Engineer: The target is a MmyB-like transcription regulator ligand binding domain-containing protein from Mycobacteriaceae. Its site sets aromatic and aliphatic side chains beside loops bearing both kinds of charge, so a binder has to cover a greasy surface while accommodating its polar neighbours.

The target sequence is MSHIATEIEAHRRESRIGTTQRHFRLDHPLCGASDVVLTPGADRVRVYVFRADQDGEITDFDVLSTVDGTTGPEDALARLGYAA

The starting minibinder, 74 residues long, is SLYTVELYMKDGSTVIIVIDEEDFEELDRLRKEGATITVHEVPLPDGSRLVIIAARKGKSSLAIPVENAEIIPN

The predicted pose of the binder on its target:
Amino acid sequence: MSHIATEIEAHRRESRIGTTQRHFRLDHPLCGASDVVLTPGADRVRVYVFRADQDGEITDFDVLSTVDGTTGPEDALARLGYAA
Amino acid sequence: SLYTVELYMKDGSTVIIVIDEEDFEELDRLRKEGATITVHEVPLPDGSRLVIIAARKGKSSLAIPVENAEIIPN
Repeated sequence: MSHIATEIEAHRRESRIGTTQRHFRLDHPLCGASDVVLTPGADRVRVYVFRADQDGEITDFDVLSTVDGTTGPEDALARLGYAA
Repeated sequence: SLYTVELYMKDGSTVIIVIDEEDFEELDRLRKEGATITVHEVPLPDGSRLVIIAARKGKSSLAIPVENAEIIPN
């Protein structure tokens, strides 16, 4: 059974090049984090995962995980075991 | 438009990044508002130089991944 990631859409941050910092709440912690922020790379072939607080602010800028070869945050989360 | 930005770190190193105008303007705005700007290397197994340019003011945070950074040691 897959875990669930629920986006907190009010906490999205967008740039004009279409990259988006998106906050997801996890029903099962990822390396101890119940809230994460996912940011696609400018090259659109990688997604970066950061630990976050419940307000969607990054708490540790040392990247928690990188997911290569992905089309975006939902696919990245799926590869990490979360249905979004 | 792309901007080349040179960041002069406390240890004397220089970080050269290329970012779009929107990210540059947001970074510049945050810096003028008193945000702390830091550079965080992303560990990659192929040895490429990838960084996160981070801005923090109080609890507010912004992370800009830069896949083409150059780091020039002091």

Analyst: All structures and changes in binding here are computed predictions, with none measured in the lab. In the starting model, binder strands 3, 4 and 5 lie against target Y48, F50, F61 and V63. Each variant is compared with the parent, meaning the best design so far.

Engineer: What does D23N, in the binder's first helix, do?

Analyst: It ranks far better and becomes the parent. The residue itself only trades a glancing contact with target S15 for one with I17. Elsewhere, binder K10 gains a salt bridge to target D62 and binder E22 meets I17, though binder R29 comes near the like-charged target R16. Removing the negative charge may help indirectly, but the local contacts don't explain so large a gain.

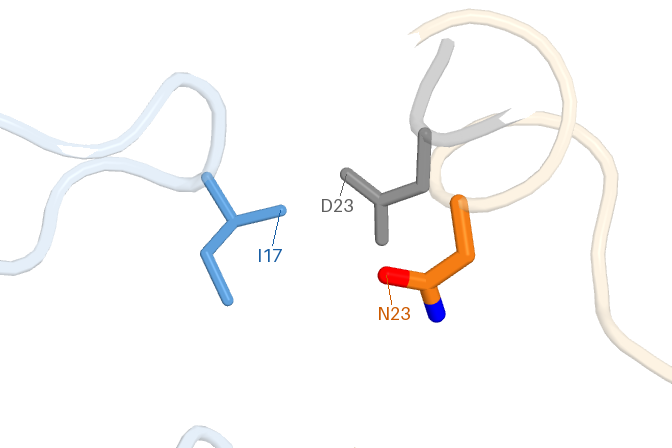
D23N near target I17, with the old binder laid onto the new pose, the old side chain gray, the new one orange and the target's residues blue. Only one of the repeated predictions is pictured each time, with dashes for its possible hydrogen bonds; the text follows the consensus of the predictions, so the two can differ.

Engineer: And E26K, on the same helix?

Analyst: Computed binding goes down. The glutamate rests against target R16, whereas the lysine only grazes the target loop from G18 to Q21. The pose shifts, and binder K10 and H40 lose their bonds to target D62. A positive charge is plausibly a poorer neighbour for that arginine.

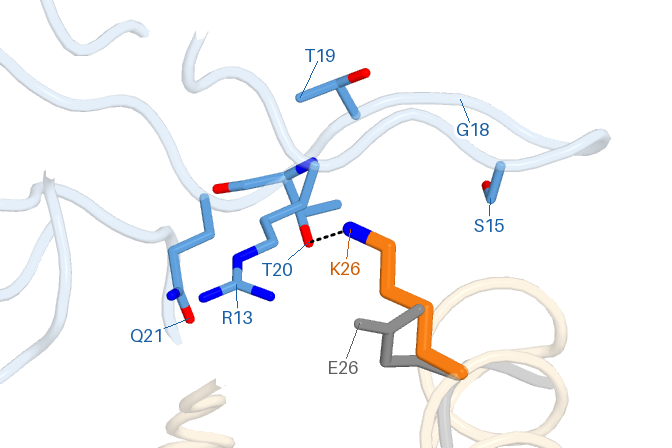
E26K with target R13, S15 and G18 through Q21, the old binder laid onto the new pose.

Engineer: How does E67R fare, in the loop after strand 5?

Analyst: Predicted affinity is far lower. Binder E67 lies along target G41, A42 and D43, hydrogen bonding to the A42 backbone and to target Y48. Arginine keeps only a faint contact with D43. Reversing the charge beside an aspartate looks attractive, but the carboxylate's hydrogen bonds appear to outweigh any repulsion.

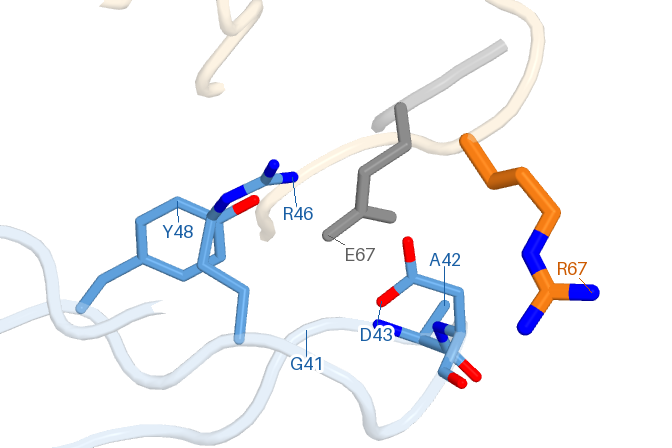
E67R with target G41, A42, D43, R46 and Y48.

Engineer: What about A55R, in strand 4?

Analyst: That variant ranks far worse. The alanine just brushes target F61, and with arginine the binder cannot be placed reliably. A long, charged side chain may not fit here, though there are no trustworthy new contacts to show why.

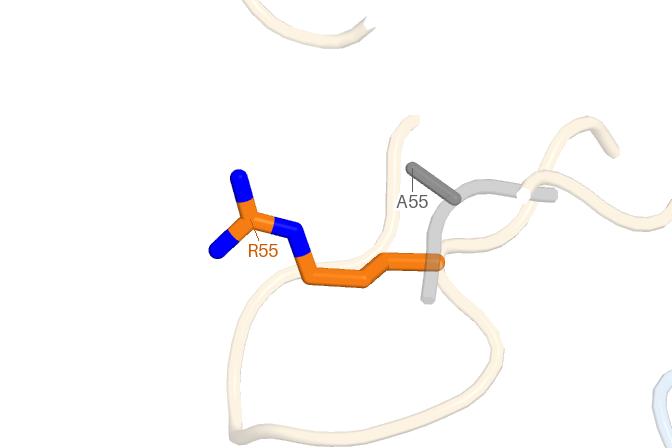
A55R, with the variant laid onto the parent's pose and no target residue near enough to draw.

Engineer: What happens with L62H, in strand 5?

Analyst: It is predicted to bind more weakly. Leucine sits against target S15 and Q21, while histidine meets target R13 in a shifted pose. Binder D20 and E22 gain salt bridges to target R44, but the bonds from binder K10 and H40 to target D62 disappear. The polar ring may seat this strand less well than leucine does.

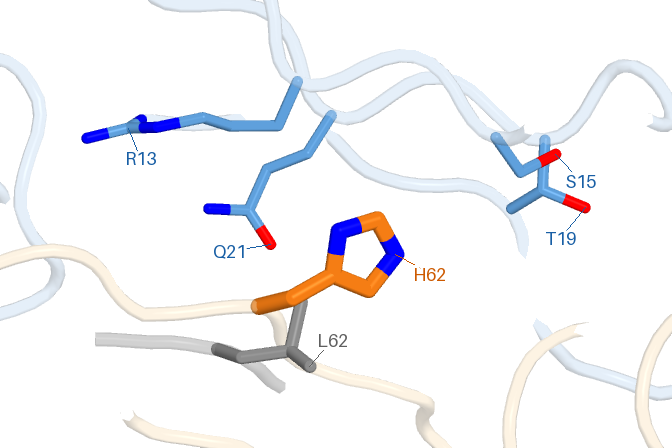
L62H with target R13, S15, T19 and Q21.

Engineer: And L44Q, in strand 3?

Analyst: Computed binding drops sharply. The leucine has only marginal contact with target R46, and glutamine gains a hydrogen bond to target T66. However, binder K10 and H40 again let go of target D62. Perhaps the new bond cannot repay the cost of taking an amide out of water and giving up a hydrophobic side chain.

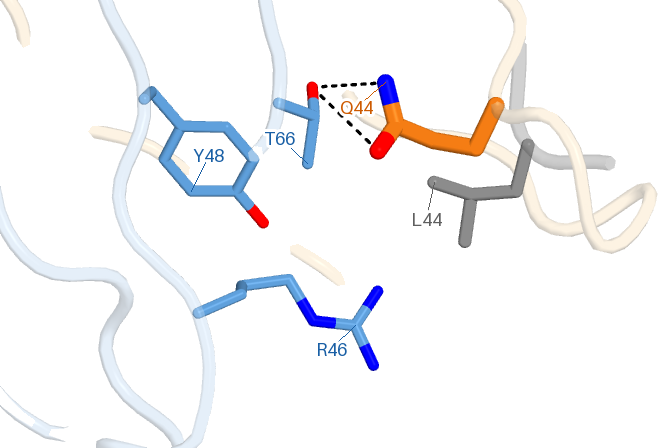
L44Q with target R46, Y48 and T66.

Engineer: What does A63L do in strand 5?

Analyst: Predicted affinity is higher, so it joins D23N in the parent. Alanine contacts target F50 and F61 and makes a backbone hydrogen bond to Q21; leucine lies against target Q21, T39 and F50. The larger hydrophobic side chain probably fills this space better. The pose also shifts, giving binder D20 and E22 salt bridges to target R44 at the expense of the bonds to D62. L62H makes that same trade and ranks worse, so the trade alone is unlikely to explain the gain.

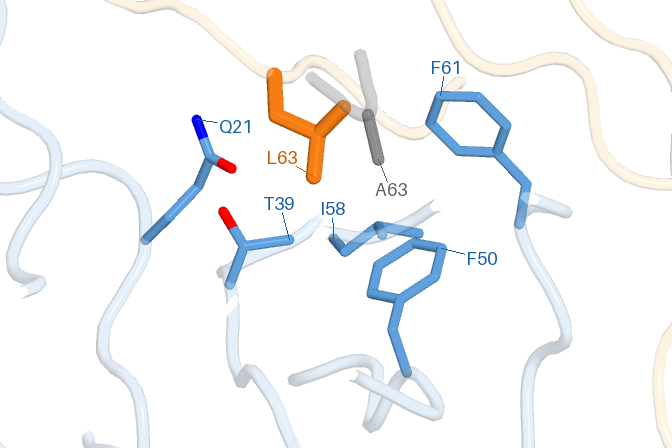
A63L with target Q21, T39, F50, I58 and F61.

Engineer: How about A54N, in strand 4?

Analyst: It ranks about the same, and the parent keeps alanine. Contact with target F61 loosens, while binder V42 picks up target D62 and binder V66 picks up target A42. Binder E26 also loses its hold on target R16. The gains and losses may simply cancel.

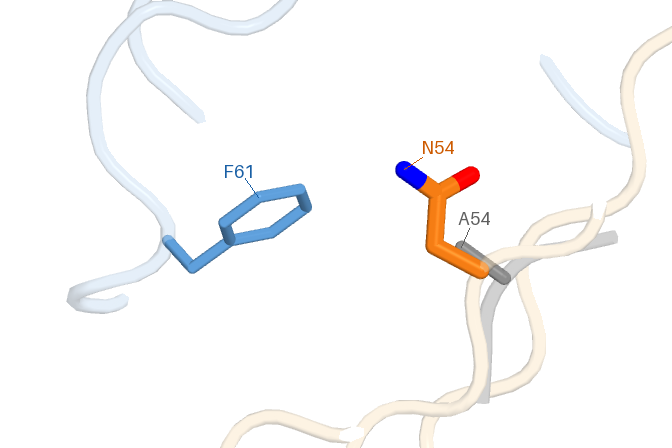
A54N beside target F61.

Engineer: What comes of D20S, in strand 2?

Analyst: It is predicted to bind much more weakly. The aspartate forms a salt bridge with target R44, whereas the short, neutral serine finds no lasting partner. Binder L63 and P65 also lose contact with target F50, suggesting that the charge pair helps position the wider interface.

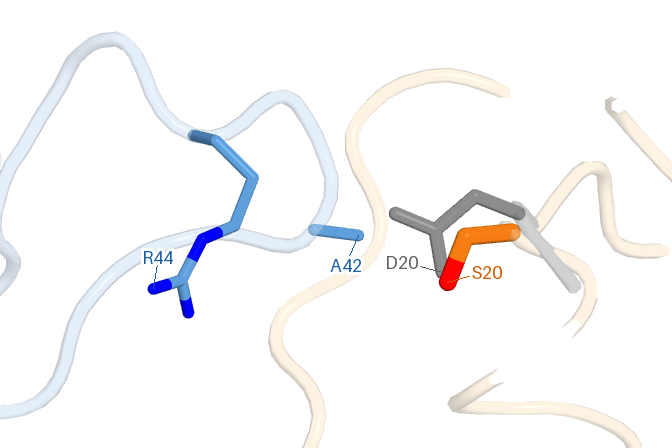
D20S with target A42 and R44.

Engineer: And D20L, at the same position?

Analyst: This also ranks far worse. Leucine does reach target R44, but it cannot pair with the charge, and binder A54 loses contact with target F61. Merely touching the arginine seems a poor substitute for a salt bridge.

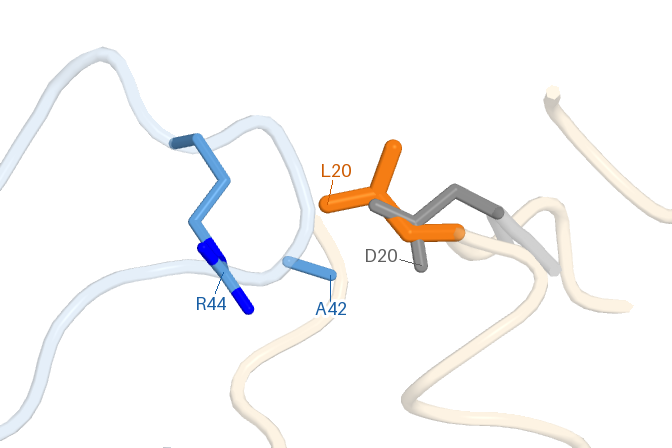
D20L with target A42 and R44.

Engineer: What about R29M+I52L, in helix 1 and strand 4?

Analyst: Computed binding goes up, and both edits pass into the parent. Binder R29 lies against target R16, positive beside positive, while methionine has no stable contact. At binder position 52, leucine touches target F50 and F61 just as isoleucine does. Meanwhile binder E26 moves from target S15 and R16 to G18 and T19. Relief of repulsion is plausible, as is a better fit from leucine's different branching, but neither edit appears alone, so the credit can't be assigned.

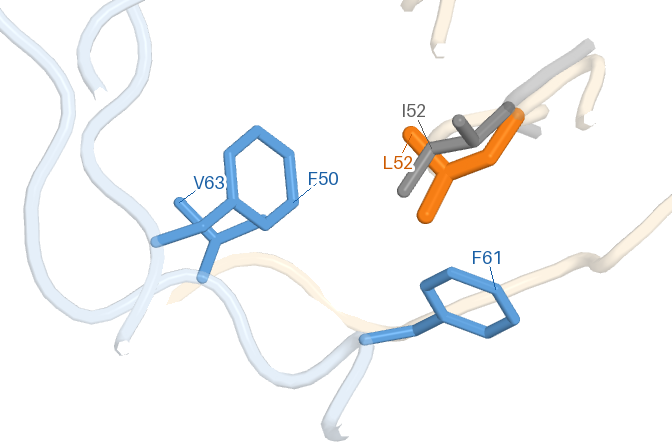
I52L with target F50, F61 and V63.

Engineer: How does H40F do, in strand 3?

Analyst: Predicted affinity is lower. Either ring rests on target F61, so the extra hydrophobicity brings no new partner. Farther away, binder E22 loses target T20, and binder E26 slips from target G18 and T19 back to S15 and R16. The contacts at position 40 itself don't explain the decline.

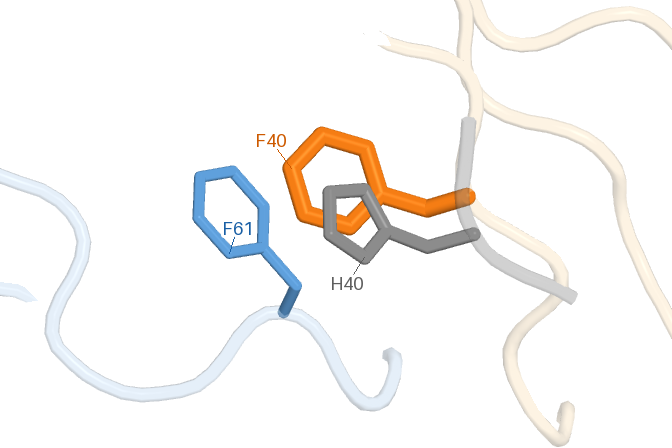
H40F beside target F61.

Engineer: What does the helix edit E26K do in the current parent?

Analyst: It ranks worse here too. The glutamate now lies against target G18 and T19, hydrogen bonding to both the backbone and side chain of T19. Lysine contacts target I17 instead. Its ammonium group cannot accept hydrogen bonds, which probably makes it a poorer match for this loop.

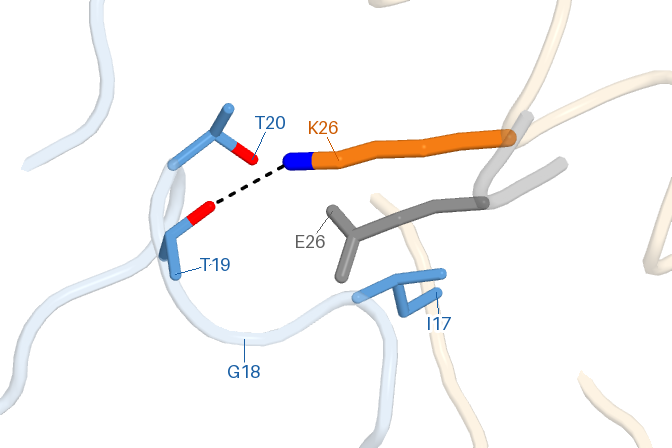
E26K with target I17, G18, T19 and T20.

Engineer: And L63F, in strand 5?

Analyst: Computed binding falls. In this parent, leucine touches target F50, I58 and F61 and makes a backbone hydrogen bond to Q21. Phenylalanine touches Q21, I58 and F61, but lacks both that bond and the F50 contact. Taken with A63L, this suggests a space that alanine underfills and a rigid ring fits awkwardly.

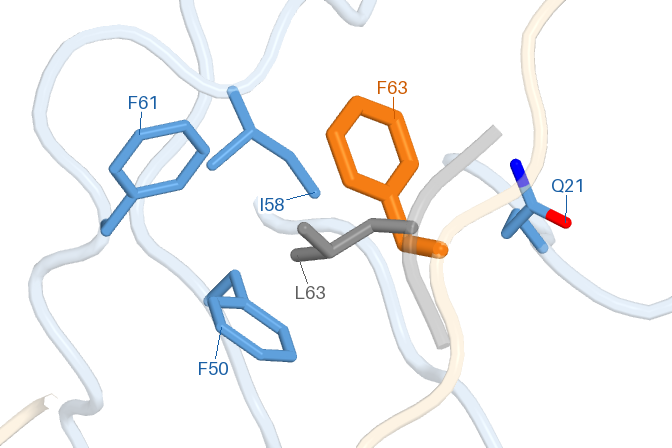
L63F with target Q21, F50, I58 and F61.

Engineer: What about L62E, next door?

Analyst: The variant is predicted to bind far more weakly. Leucine only skims target G18 and Q21, while glutamate meets target S15 and forms a salt bridge with R16. But the pose shifts, and binder D20 and E22 both lose their salt bridges to target R44. The new charge pair may pull the binder out of a better arrangement.

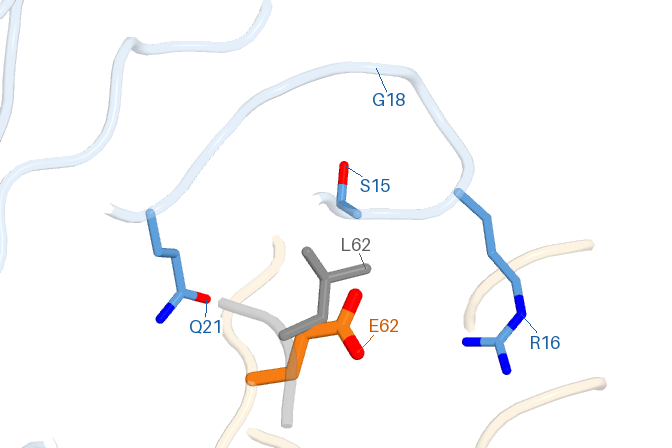
L62E with target S15, R16, G18 and Q21.

Engineer: How does D20Y fare, back in strand 2?

Analyst: Predicted affinity is much lower. Tyrosine leans on target R44 without the salt bridge, and binder E22 and E26 lose contacts along target G18 to T20. Small polar, aliphatic and aromatic replacements all do badly here, which points to the negative charge as the feature that matters.

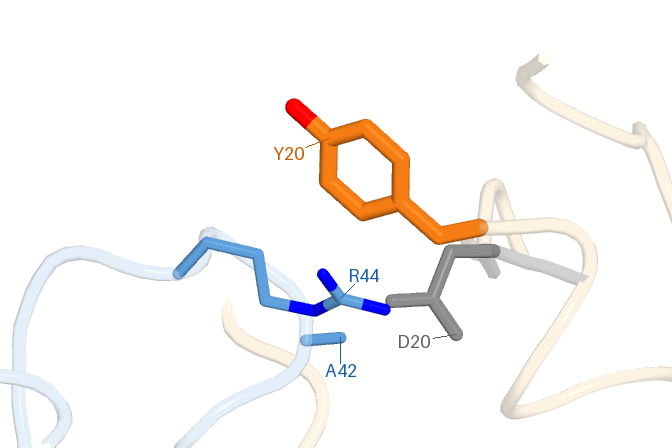
D20Y with target A42 and R44.

Engineer: And E26N+P65S, in helix 1 and strand 5?

Analyst: Together they rank far worse. Asparagine gives up the glutamate's hydrogen bonds to target T19 for one to the G18 backbone and a contact with I17. Serine keeps proline's backbone bond to target A42 and its contact with Y48, but loses T39, G41 and F50. The altered loop bonding, the reduced nonpolar cover or both could be responsible.

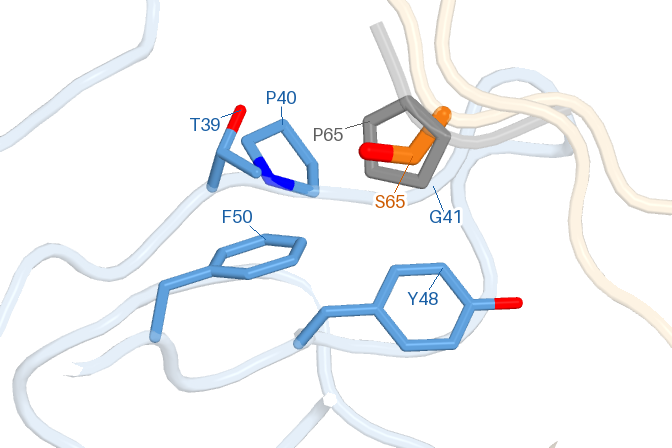
P65S with target T39, P40, G41, Y48 and F50.

Engineer: Which design is best overall?

Analyst: The one carrying D23N+R29M+I52L+A63L. It ranks far better than the start, and its interface is predicted with confidence.

Its sequence is SLYTVELYMKDGSTVIIVIDEENFEELDMLRKEGATITVHEVPLPDGSRLVLIAARKGKSSLLIPVENAEIIPN

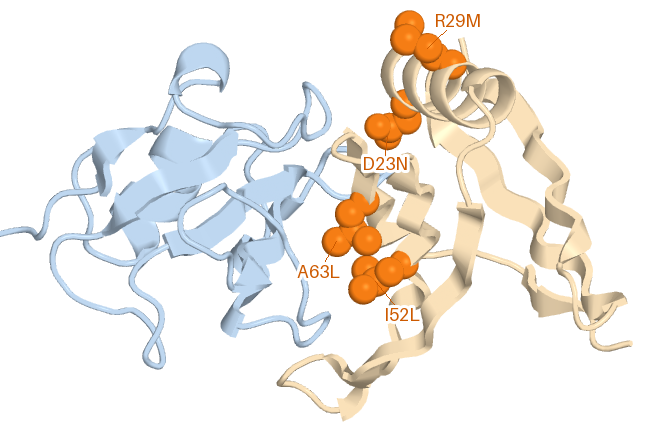
The whole final complex, with the target pale blue, the binder pale orange and the side chains that differ from the start shown as orange spheres.

Engineer: So what does this target want from a binder?

Analyst: The predictions favor moderately sized nonpolar side chains over target Y48, F50, I58, F61 and V63, supplied by binder V42, L44, L50, L52, L63 and P65. Leucine outranks both alanine and phenylalanine at position 63. Binder strand 5 adds backbone hydrogen bonds to the target's loops.

Around that centre, they favor well-placed carboxylates: binder D20 and E22 at target R44, binder E26 at target T19, and binder E67 at target A42, R46 and Y48. Binder position 23 does better as neutral asparagine, and M29 is favored in combination with L52.

They disfavor removing the charge at binder position 20, reversing it at 26 or 67, putting polar side chains in place of L44 or L62, and introducing arginine at 55 or phenylalanine at 40. In these models, a new hydrogen bond or salt bridge has to be weighed against what the rest of the interface gives up.